An aspartate sits near the middle of this binding site, on a target helix lined with other acidic residues. In the starting model, three neighboring residues of one binder loop converge on it, one with its side chain and two with their backbones.

The target is a nucleotide modification associated domain-containing protein from Gottschalkiaceae, and the binder is a nanobody. Every structure and every binding outcome here was computed, and none has been tested in the laboratory.

Target sequence: MIEFVEDSEEADNVYVDNNYTYVDNDKIRLHEGICKSLNHMYRAKNADYGDSFTKVREEYPNVVLIHLMEKIERLKTIDKNMTTKVDESREDTLKDIANYCIMELVEMQMENK

Starting nanobody: QVQLVESGGGLVQAGGSLRLSCGASGTWYLIDTIGWYRQASGKQRELVASIRSNGQKIYADSVKGRFTISRDNAKNTVYLQMNSLKPEDTAVYYCKAREYFLGETDNYWGQGTQVTVSS

This is the structural model for those sequences.
Amino acid sequence: MIEFVEDSEEADNVYVDNNYTYVDNDKIRLHEGICKSLNHMYRAKNADYGDSFTKVREEYPNVVLIHLMEKIERLKTIDKNMTTKVDESREDTLKDIANYCIMELVEMQMENK
Amino acid sequence: QVQLVESGGGLVQAGGSLRLSCGASGTWYLIDTIGWYRQASGKQRELVASIRSNGQKIYADSVKGRFTISRDNAKNTVYLQMNSLKPEDTAVYYCKAREYFLGETDNYWGQGTQVTVSS
């Protein structure tokens, strides 16, 4: 049971009710949970995808842009043709965009070492 | 990789209830969608209910209001509570888990559990 995710699923929210710094814990908790989920998947798949992204990037420095352009076109197609599957393809595409962006940021940090 | 083990199937009279369980071993937290499909004799396998990692639940129209899917992350288990069972619900019920990463989908299926609803 993942501690933060379990708080989300159990709906155990903590708010500072008597304070103007009141924070909407649902959005913050969801954001953190999504980030954790992306990282968990990356950990599991890194051996298969991390090296290949780095190697392709060495030959084609703009590879992330190409991936992003492809995914944006897919989002446009999905949104234009919404005949209502359960939006698995939309969520998948958004996750791919996020992962590619994070993977490029990782490469940039590795270069500065 | 994920290994799925179903349990809870059996014979029940119309109007009765059953609870199916699908236990997942391995990389449970990688599953972005898990749920139940069923296949009646002579028919194609159809979605019954699924639950996504974001909490969204999907039901076939034929089971809405009667079946409830739930997920217990502490036990790596998905449940299908089946109430008000009808003979039309007779089928082999399969657990299916989905992993998705960078354009690639991996699907894992259980071996199935028989549900028989007698009139």

Residues are numbered sequentially along each chain shown, not by an antibody scheme. The aspartate is target Asp96, and it shares its helix with Glu88, Glu91 and Asp92. Binder Tyr100, Leu102 and Gly103, all in CDR3, meet it. Nearby, binder Phe101 lies against target Met41, Tyr42, Lys45 and Tyr49. Each candidate below altered the parent sequence, meaning the best design so far.

## Candidate 1: Asp32 to Ser, Glu99 to Asn, Phe101 to Tyr

With Asp32 to Ser, Glu99 to Asn and Phe101 to Tyr together, predicted affinity for the target worsened. In the parent sequence, CDR1 Asp32 sat close to target Asp92, a clash of like charges, while CDR3 Glu99 formed a salt bridge with Lys45 and Phe101 packed nearby. The model found no dependable placement for the new trio. Losing the negative charge opposite Lys45 may have contributed, but the three effects can't be separated. The parent sequence stayed as it was.

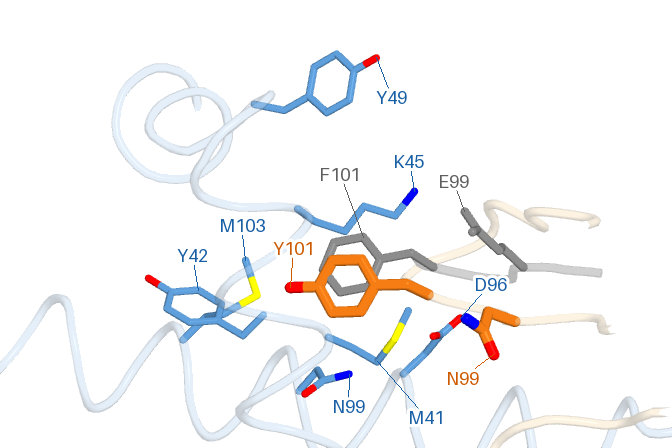
Phe101 to Tyr and Glu99 to Asn, with the old side chains in gray, the new ones in orange and target residues, including Met41, Lys45 and Tyr49, in blue. Throughout, dashed lines are the polar contacts of just the one model drawn; the text counts only contacts that most of the models share.

## Candidate 2: Leu30 to Phe, Asn54 to Arg, Phe101 to Leu

Predicted engagement of the target by the Leu30 to Phe, Asn54 to Arg, Phe101 to Leu variant waned severely. CDR1 Leu30 had rested on target Met41 and Ala44, and CDR2 Asn54 had only grazed Glu91. Phe101 was the larger contributor, touching four target residues. Leucine is greasy but smaller and not aromatic, which may have cost contact there. No trustworthy pose emerged to show it, and the substitutions were dropped.

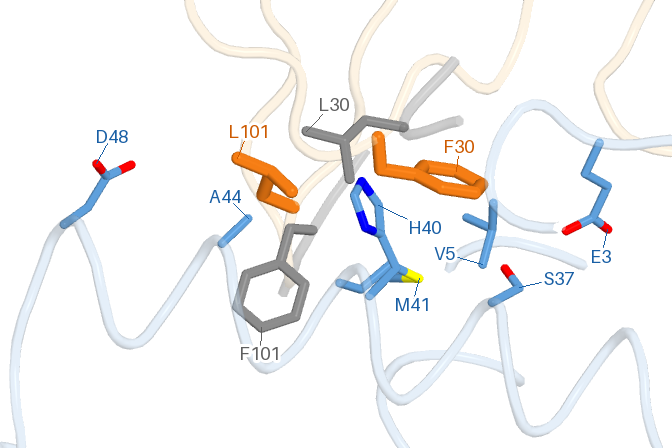
Phe101 to Leu and Leu30 to Phe, drawn with target residues including Met41, Ala44 and His40.

## Candidate 3: Arg98 to Tyr, Tyr100 to His, Glu104 to Leu

Arg98 to Tyr, Tyr100 to His and Glu104 to Leu rendered the binder less potent, by prediction, at binding the target. All three positions are in CDR3. Arg98 had paired with target Asp92, Tyr100 had packed on Asp92 and Asp96 with a hydrogen bond to Asp96, and Glu104 had hydrogen-bonded to Tyr49. Tyrosine can't replace arginine's positive charge, a plausible part of the loss. The variant's own contacts couldn't be read reliably, and the parent sequence was kept.

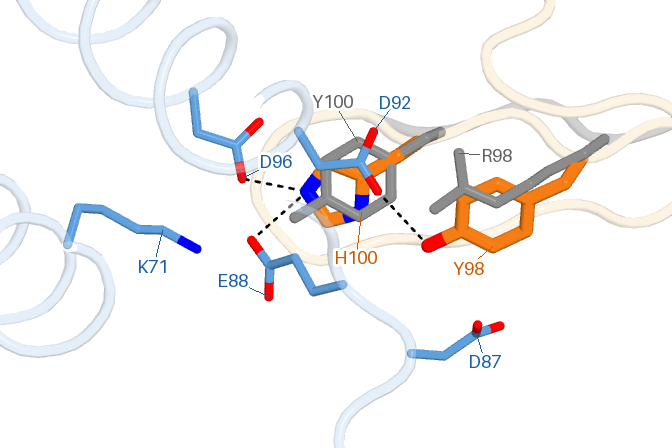
Tyr100 to His and Arg98 to Tyr, beside target Glu88, Asp92 and Asp96.

## Candidate 4: Arg98 to Gln, Tyr100 to Phe, Gly103 to Leu

With Arg98 to Gln, Tyr100 to Phe and Gly103 to Leu, predicted affinity worsened by a large margin. Glutamine is polar but neutral, so the salt bridge to target Asp92 could not survive. Phenylalanine keeps tyrosine's ring but lacks the hydroxyl, and so the means to hydrogen-bond to Asp96. Gly103 had offered Asp96 a backbone hydrogen bond; whether leucine kept it is unknown, since the predicted pose was unreliable. Nothing was carried forward.

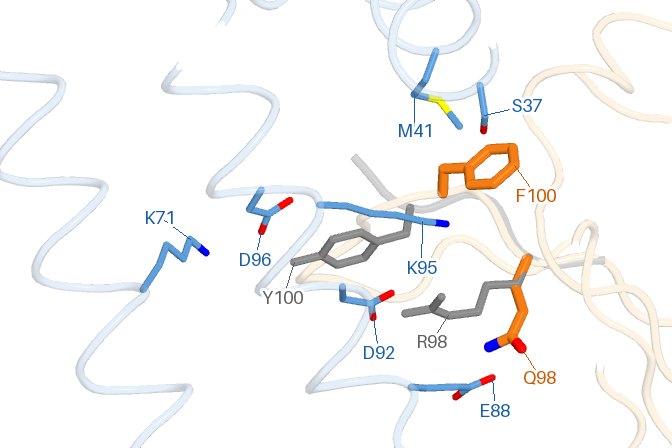
Tyr100 to Phe and Arg98 to Gln, with the variant laid onto the earlier design's pose near target Glu88, Asp92 and Asp96.

## Candidate 5: Tyr29 to Asn, Leu30 to Val, Glu104 to Phe

Predicted engagement by the Tyr29 to Asn, Leu30 to Val, Glu104 to Phe variant waned. Tyr29, in CDR1, had made no steady contact with the target. Leu30 had packed on Met41 and Ala44, and Glu104 had hydrogen-bonded to Tyr49. Valine is a shorter greasy side chain and may have filled less of the space beside Met41. With no secure pose, that remains a guess, and the parent sequence stood.

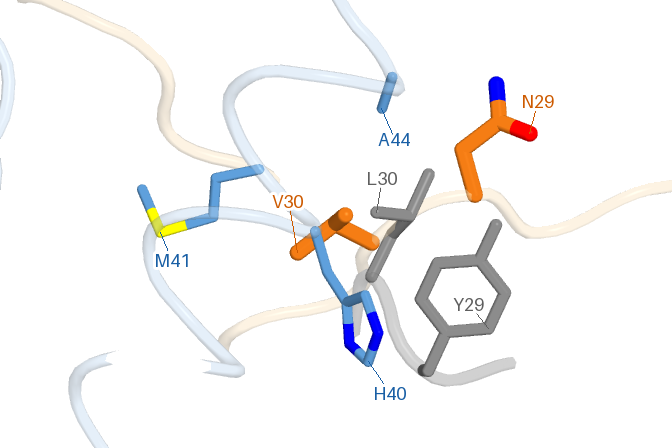
Leu30 to Val and Tyr29 to Asn, near target His40, Met41 and Ala44.

## Candidate 6: Arg52 to Asn, Ile58 to Pro, Arg98 to Glu

Arg52 to Asn, Ile58 to Pro and Arg98 to Glu rendered the binder far less potent, by prediction, at binding the target. CDR2 Arg52 had packed on target Glu88 and formed a salt bridge with Glu91, Ile58 had packed on Val86, and Arg98 had paired with Asp92. The set removed two positive charges facing an acidic helix and added a negative one, so repulsion is a likely factor. The model gave no pose worth interpreting, and the substitutions were discarded.

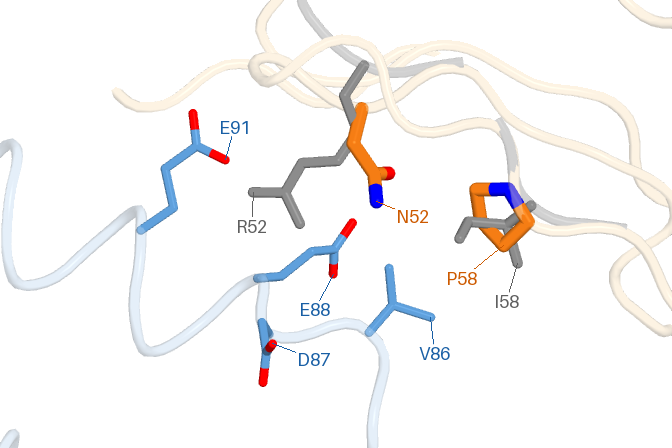
Arg52 to Asn and Ile58 to Pro, with the variant laid onto the earlier design's pose near target Val86, Glu88 and Glu91.

## Candidate 7: Tyr29 to Glu, Asp32 to Ser

With Tyr29 to Glu and Asp32 to Ser, predicted affinity for the target improved. Glu29 packed on Ser37 and His40 and hydrogen-bonded to His40, where tyrosine had made no steady contact. Ser32 barely met Asp92, but the like-charge clash was gone. The binder also shifted, and Arg52 gave up its contacts with Glu88 and Glu91. A polar partner for His40 and less repulsion at Asp92 both fit the gain, though their shares are unknown. Both substitutions joined the parent sequence.

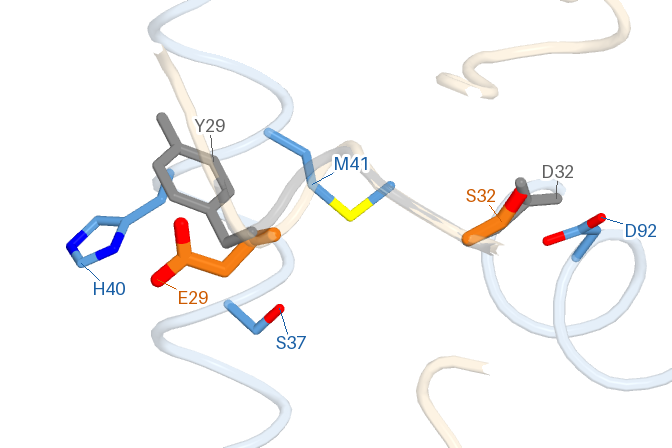
Tyr29 to Glu and Asp32 to Ser, with the old binder laid onto the new pose near target Ser37, His40 and Asp92.

## Candidate 8: Glu29 to Gln, Asn54 to His, Phe101 to Gln

Predicted engagement by the Glu29 to Gln, Asn54 to His, Phe101 to Gln variant waned severely. Glu29 had its new contacts with target Ser37 and His40, and Asn54 now packed on Glu91 and reached it with a backbone hydrogen bond. Phe101 still covered Met41, Tyr42, Lys45 and Tyr49. Glutamine is polar and has no ring, a poor substitute on that largely greasy, aromatic surface. No reliable pose was available to confirm this, and the parent sequence held.

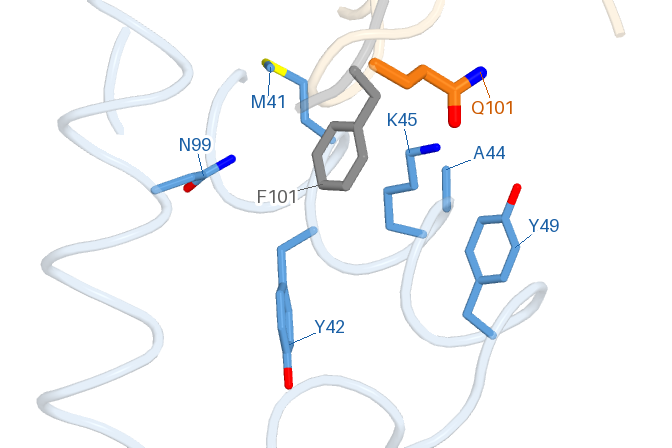
Phe101 to Gln, drawn with target Met41, Tyr42, Lys45 and Tyr49.

## Candidate 9: Ser53 to Trp, Asn54 to Ser, Tyr100 to His

Ser53 to Trp, Asn54 to Ser and Tyr100 to His rendered the binder more potent, by prediction, at binding the target. In CDR2, Ser53 had hydrogen-bonded to Glu91; Trp53 instead packed on Ile34 and Lys95. Ser54 kept the backbone hydrogen bond to Glu91 and added one from its side chain. His100 still packed on Glu88, Asp92 and Asp96 and kept its hydrogen bond to Asp96. Tryptophan's larger surface is a reasonable source of the gain, but not an isolated one. All three substitutions were carried forward.

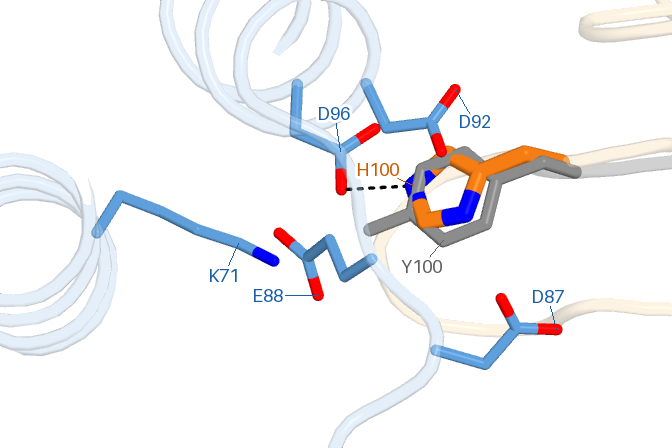
Tyr100 to His, beside target Glu88, Asp92 and Asp96.

## Candidate 10: Ser32 to Thr, Ser54 to Arg, Leu102 to Phe

With Ser32 to Thr, Ser54 to Arg and Leu102 to Phe, predicted affinity worsened by a large margin. Ser32 had only brushed target Asp92 and Lys95, while Ser54 had hydrogen-bonded to Glu91. Leu102 had packed among Tyr49, Asp96, Tyr100 and Met103, with a backbone hydrogen bond to Asp96. Phenylalanine is bulkier and may not have fitted that spot. The pose was too uncertain to tell, and the parent sequence was retained.

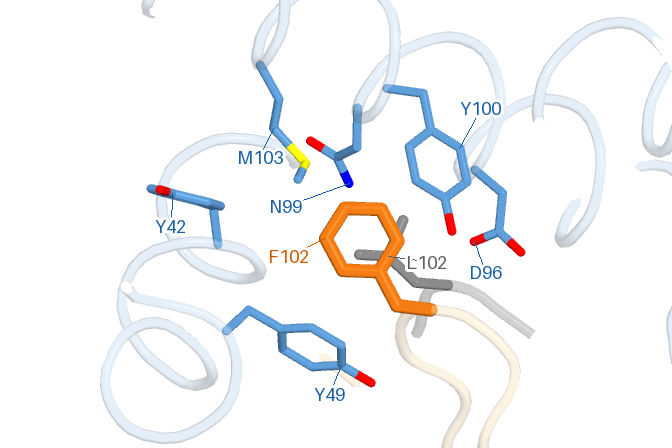
Leu102 to Phe, with the variant laid onto the earlier design's pose near target Tyr49, Asp96, Tyr100 and Met103.

## Candidate 11: Arg52 to Tyr, Thr105 to Gly, Asn107 to Arg

Predicted engagement by the Arg52 to Tyr, Thr105 to Gly, Asn107 to Arg variant persisted essentially unchanged. Tyr52 still packed on target Glu91 and added Ser89. Thr105 and Asn107 had only grazed Asp87; Gly105 lost that touch and Arg107 kept it. The pose shifted, costing Glu29 its contact with Ser37 and its hydrogen bond to His40, while Leu30 gained Ala44. Small gains and losses may have offset one another. The parent sequence was not replaced.

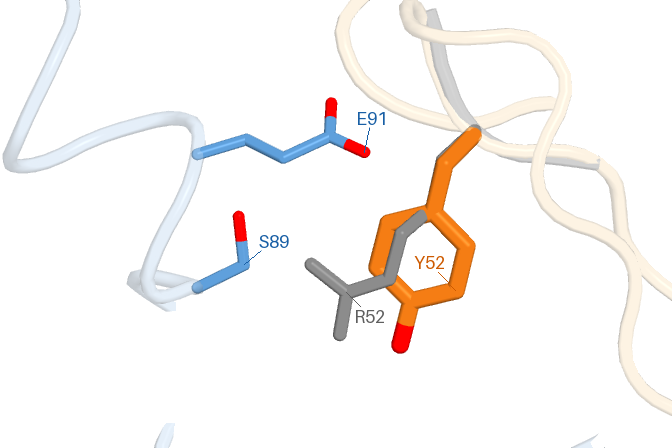
Arg52 to Tyr, with the old binder laid onto the new pose near target Ser89 and Glu91.

## Candidate 12: Ser54 to Ile, Glu104 to Arg

Ser54 to Ile and Glu104 to Arg rendered the binder neither more nor less potent, by prediction, at binding the target. Ile54 packed on Glu91 but lost both of serine's hydrogen bonds to it. Arg104 packed on Tyr49, where glutamate had hydrogen-bonded. Arg52 also came away from Glu91. These contacts alone would suggest some loss, and they don't explain why none was predicted. The parent sequence remained.

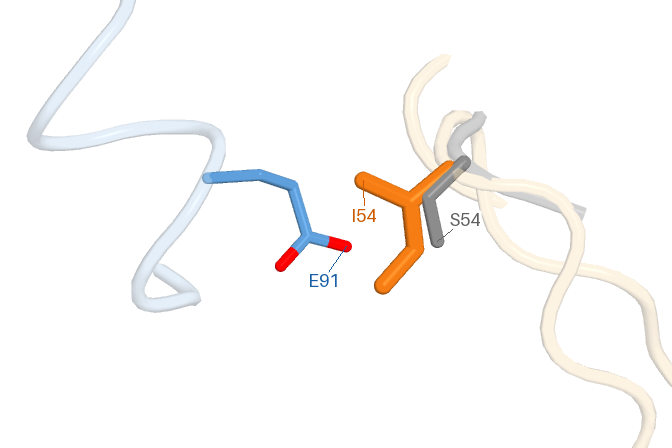
Ser54 to Ile, with the old binder laid onto the new pose near target Glu91.

## Candidate 13: Phe101 to Trp, Leu102 to Glu

With Phe101 to Trp and Leu102 to Glu, predicted affinity worsened by a large margin. Trp101 still packed on target Met41, Tyr42 and Lys45, but exchanged Tyr49 for Asn99. Glu102 kept the backbone hydrogen bond to Asp96 and gained one to Tyr100, yet lost its packing on Tyr49, Asp96 and Met103. Putting a negative charge close to Asp96 probably hurt, although the tryptophan's share is unclear. Neither substitution was kept.

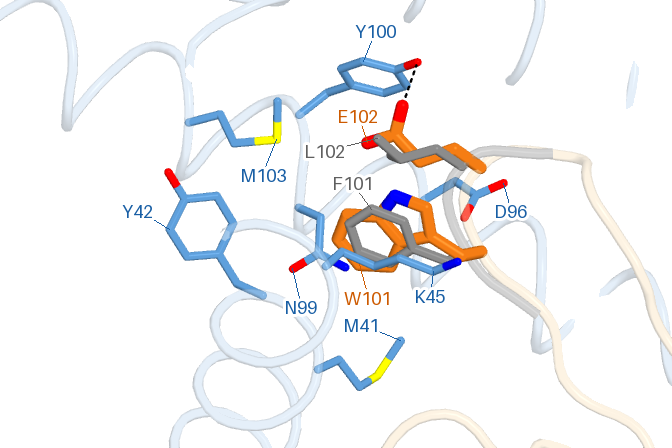
Phe101 to Trp and Leu102 to Glu, with the old binder laid onto the new pose near target Met41, Lys45, Asp96 and Tyr100.

## Candidate 14: Glu29 to Tyr, Ser32 to Asn, His100 to Tyr

Predicted engagement by the Glu29 to Tyr, Ser32 to Asn, His100 to Tyr variant waned severely. Tyr29 packed on His40 but lost the hydrogen bond to it and the contact with Ser37. Asn32 gained hydrogen bonds to Asp92 and Lys95. Tyr100 kept its contacts with Asp92 and Asp96 but let go of Glu88. These mixed changes don't account for so large a drop. The parent sequence was unchanged.

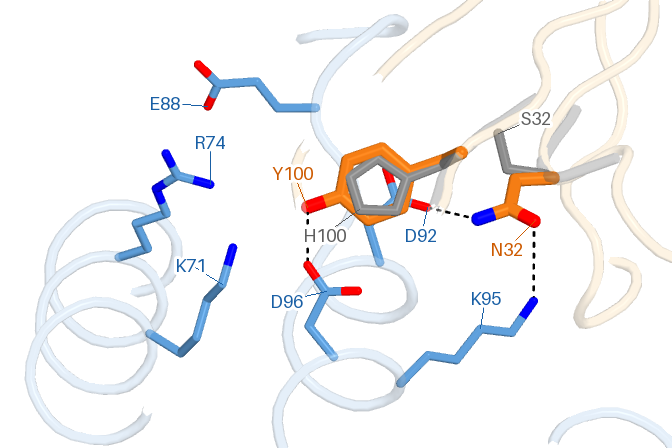
His100 to Tyr and Ser32 to Asn, near target Glu88, Asp92, Lys95 and Asp96.

## Candidate 15: Glu29 to Gly, Gly103 to Asp

Glu29 to Gly and Gly103 to Asp rendered the binder less potent, by prediction, at binding the target. Gly29 has no side chain to offer, and only grazed His40 and Met41. Asp103 hydrogen-bonded to Tyr49 but gave up the backbone hydrogen bond to Asp96, and His100 lost its packing there. A new salt bridge between binder Glu104 and target Lys45 evidently didn't compensate. Both substitutions were set aside.

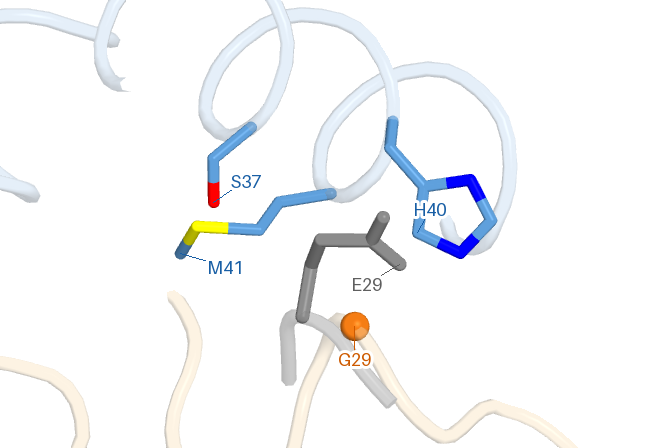
Glu29 to Gly, beside target Ser37, His40 and Met41.

## Candidate 16: Trp53 to Ser, Ser54 to Asn, His100 to Lys

With Trp53 to Ser, Ser54 to Asn and His100 to Lys, predicted affinity worsened by a large margin. Ser53 lost tryptophan's packing on target Ile34 and Lys95. Asn54 packed on Glu91 without the hydrogen bonds. Lys100 turned to Asp87 and Glu88, abandoning Asp92 and Asp96, and Arg98 lost its salt bridge with Asp92. The smaller side chain at position 53 probably contributed, even as binder Glu99 and Asp106 both paired with Lys45. The parent sequence stayed.

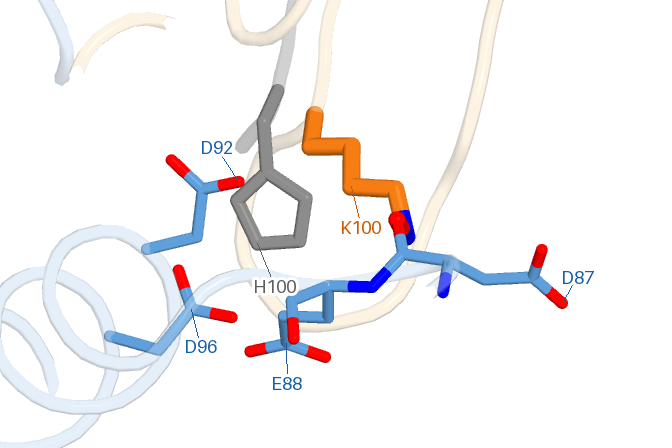
His100 to Lys, near target Asp87, Glu88, Asp92 and Asp96.

## Candidate 17: Glu29 to Asp, Gln56 to Val, Phe101 to Tyr

Predicted engagement by the Glu29 to Asp, Gln56 to Val, Phe101 to Tyr variant intensified. Asp29 kept the acid and hydrogen-bonded to both Ser37 and His40. Val56 barely touched Glu91, where glutamine had made no steady contact. Tyr101 still packed on Met41, Lys45 and Tyr49, though not Tyr42. Trp53 also gained packing on Ser37 and Met41. The added contacts around Ser37 fit the improvement, without showing which substitution mattered most. All three were adopted.

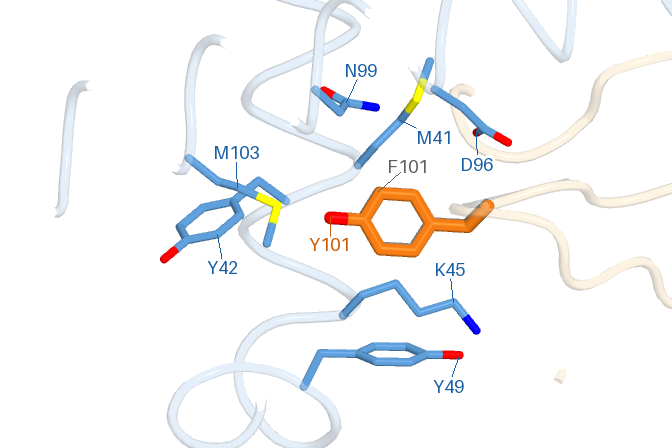
Phe101 to Tyr, drawn with target Met41, Tyr42, Lys45 and Tyr49.

## The final design

This last parent sequence was the best overall, with predicted binding far stronger than the start. It differs at seven positions: Asp29, Ser32, Trp53, Ser54, Val56, His100 and Tyr101.

Final nanobody: QVQLVESGGGLVQAGGSLRLSCGASGTWDLISTIGWYRQASGKQRELVASIRWSGVKIYADSVKGRFTISRDNAKNTVYLQMNSLKPEDTAVYYCKAREHYLGETDNYWGQGTQVTVSS

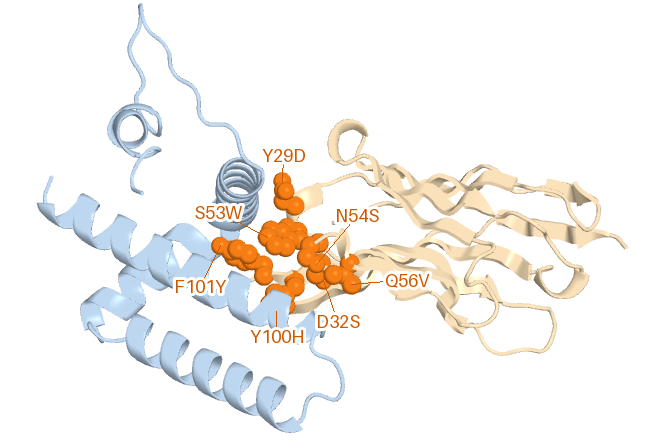
The whole final complex, with the target in pale blue, the binder in pale orange and the side chains that differ from the start as orange spheres.

## What this target wants from a binder

Substitutions always came in groups, so these lessons are what the predictions favor, not proven rules.

Against the acidic helix, they favor keeping Arg98, which pairs with target Glu88 and Asp92 in the final model. Tyrosine, glutamine and glutamate there all appeared in weaker variants. Position 100 favors a side chain that can both pack and hydrogen-bond at Asp96. Histidine served in the final design, although it also appeared in one weaker group, and lysine turned away. Leu102 and Gly103 are best left alone, since both give Asp96 backbone hydrogen bonds and every replacement tried coincided with a loss.

Around His40, position 29 favors a short acid. For the neighboring patch of Ile34, Ser37, Met41 and Lys95, position 53 favors a broad tryptophan. Position 101 favors phenylalanine or tyrosine against Met41, Lys45 and Tyr49; leucine, glutamine and tryptophan all came with large losses.

Some positions look more forgiving. Arg52 to Tyr and Ser54 to Ile were tolerated in their groups, as was Glu104 to Arg. The main things to avoid are negative charge facing Asp92 and Asp96, and small side chains where Trp53 sits.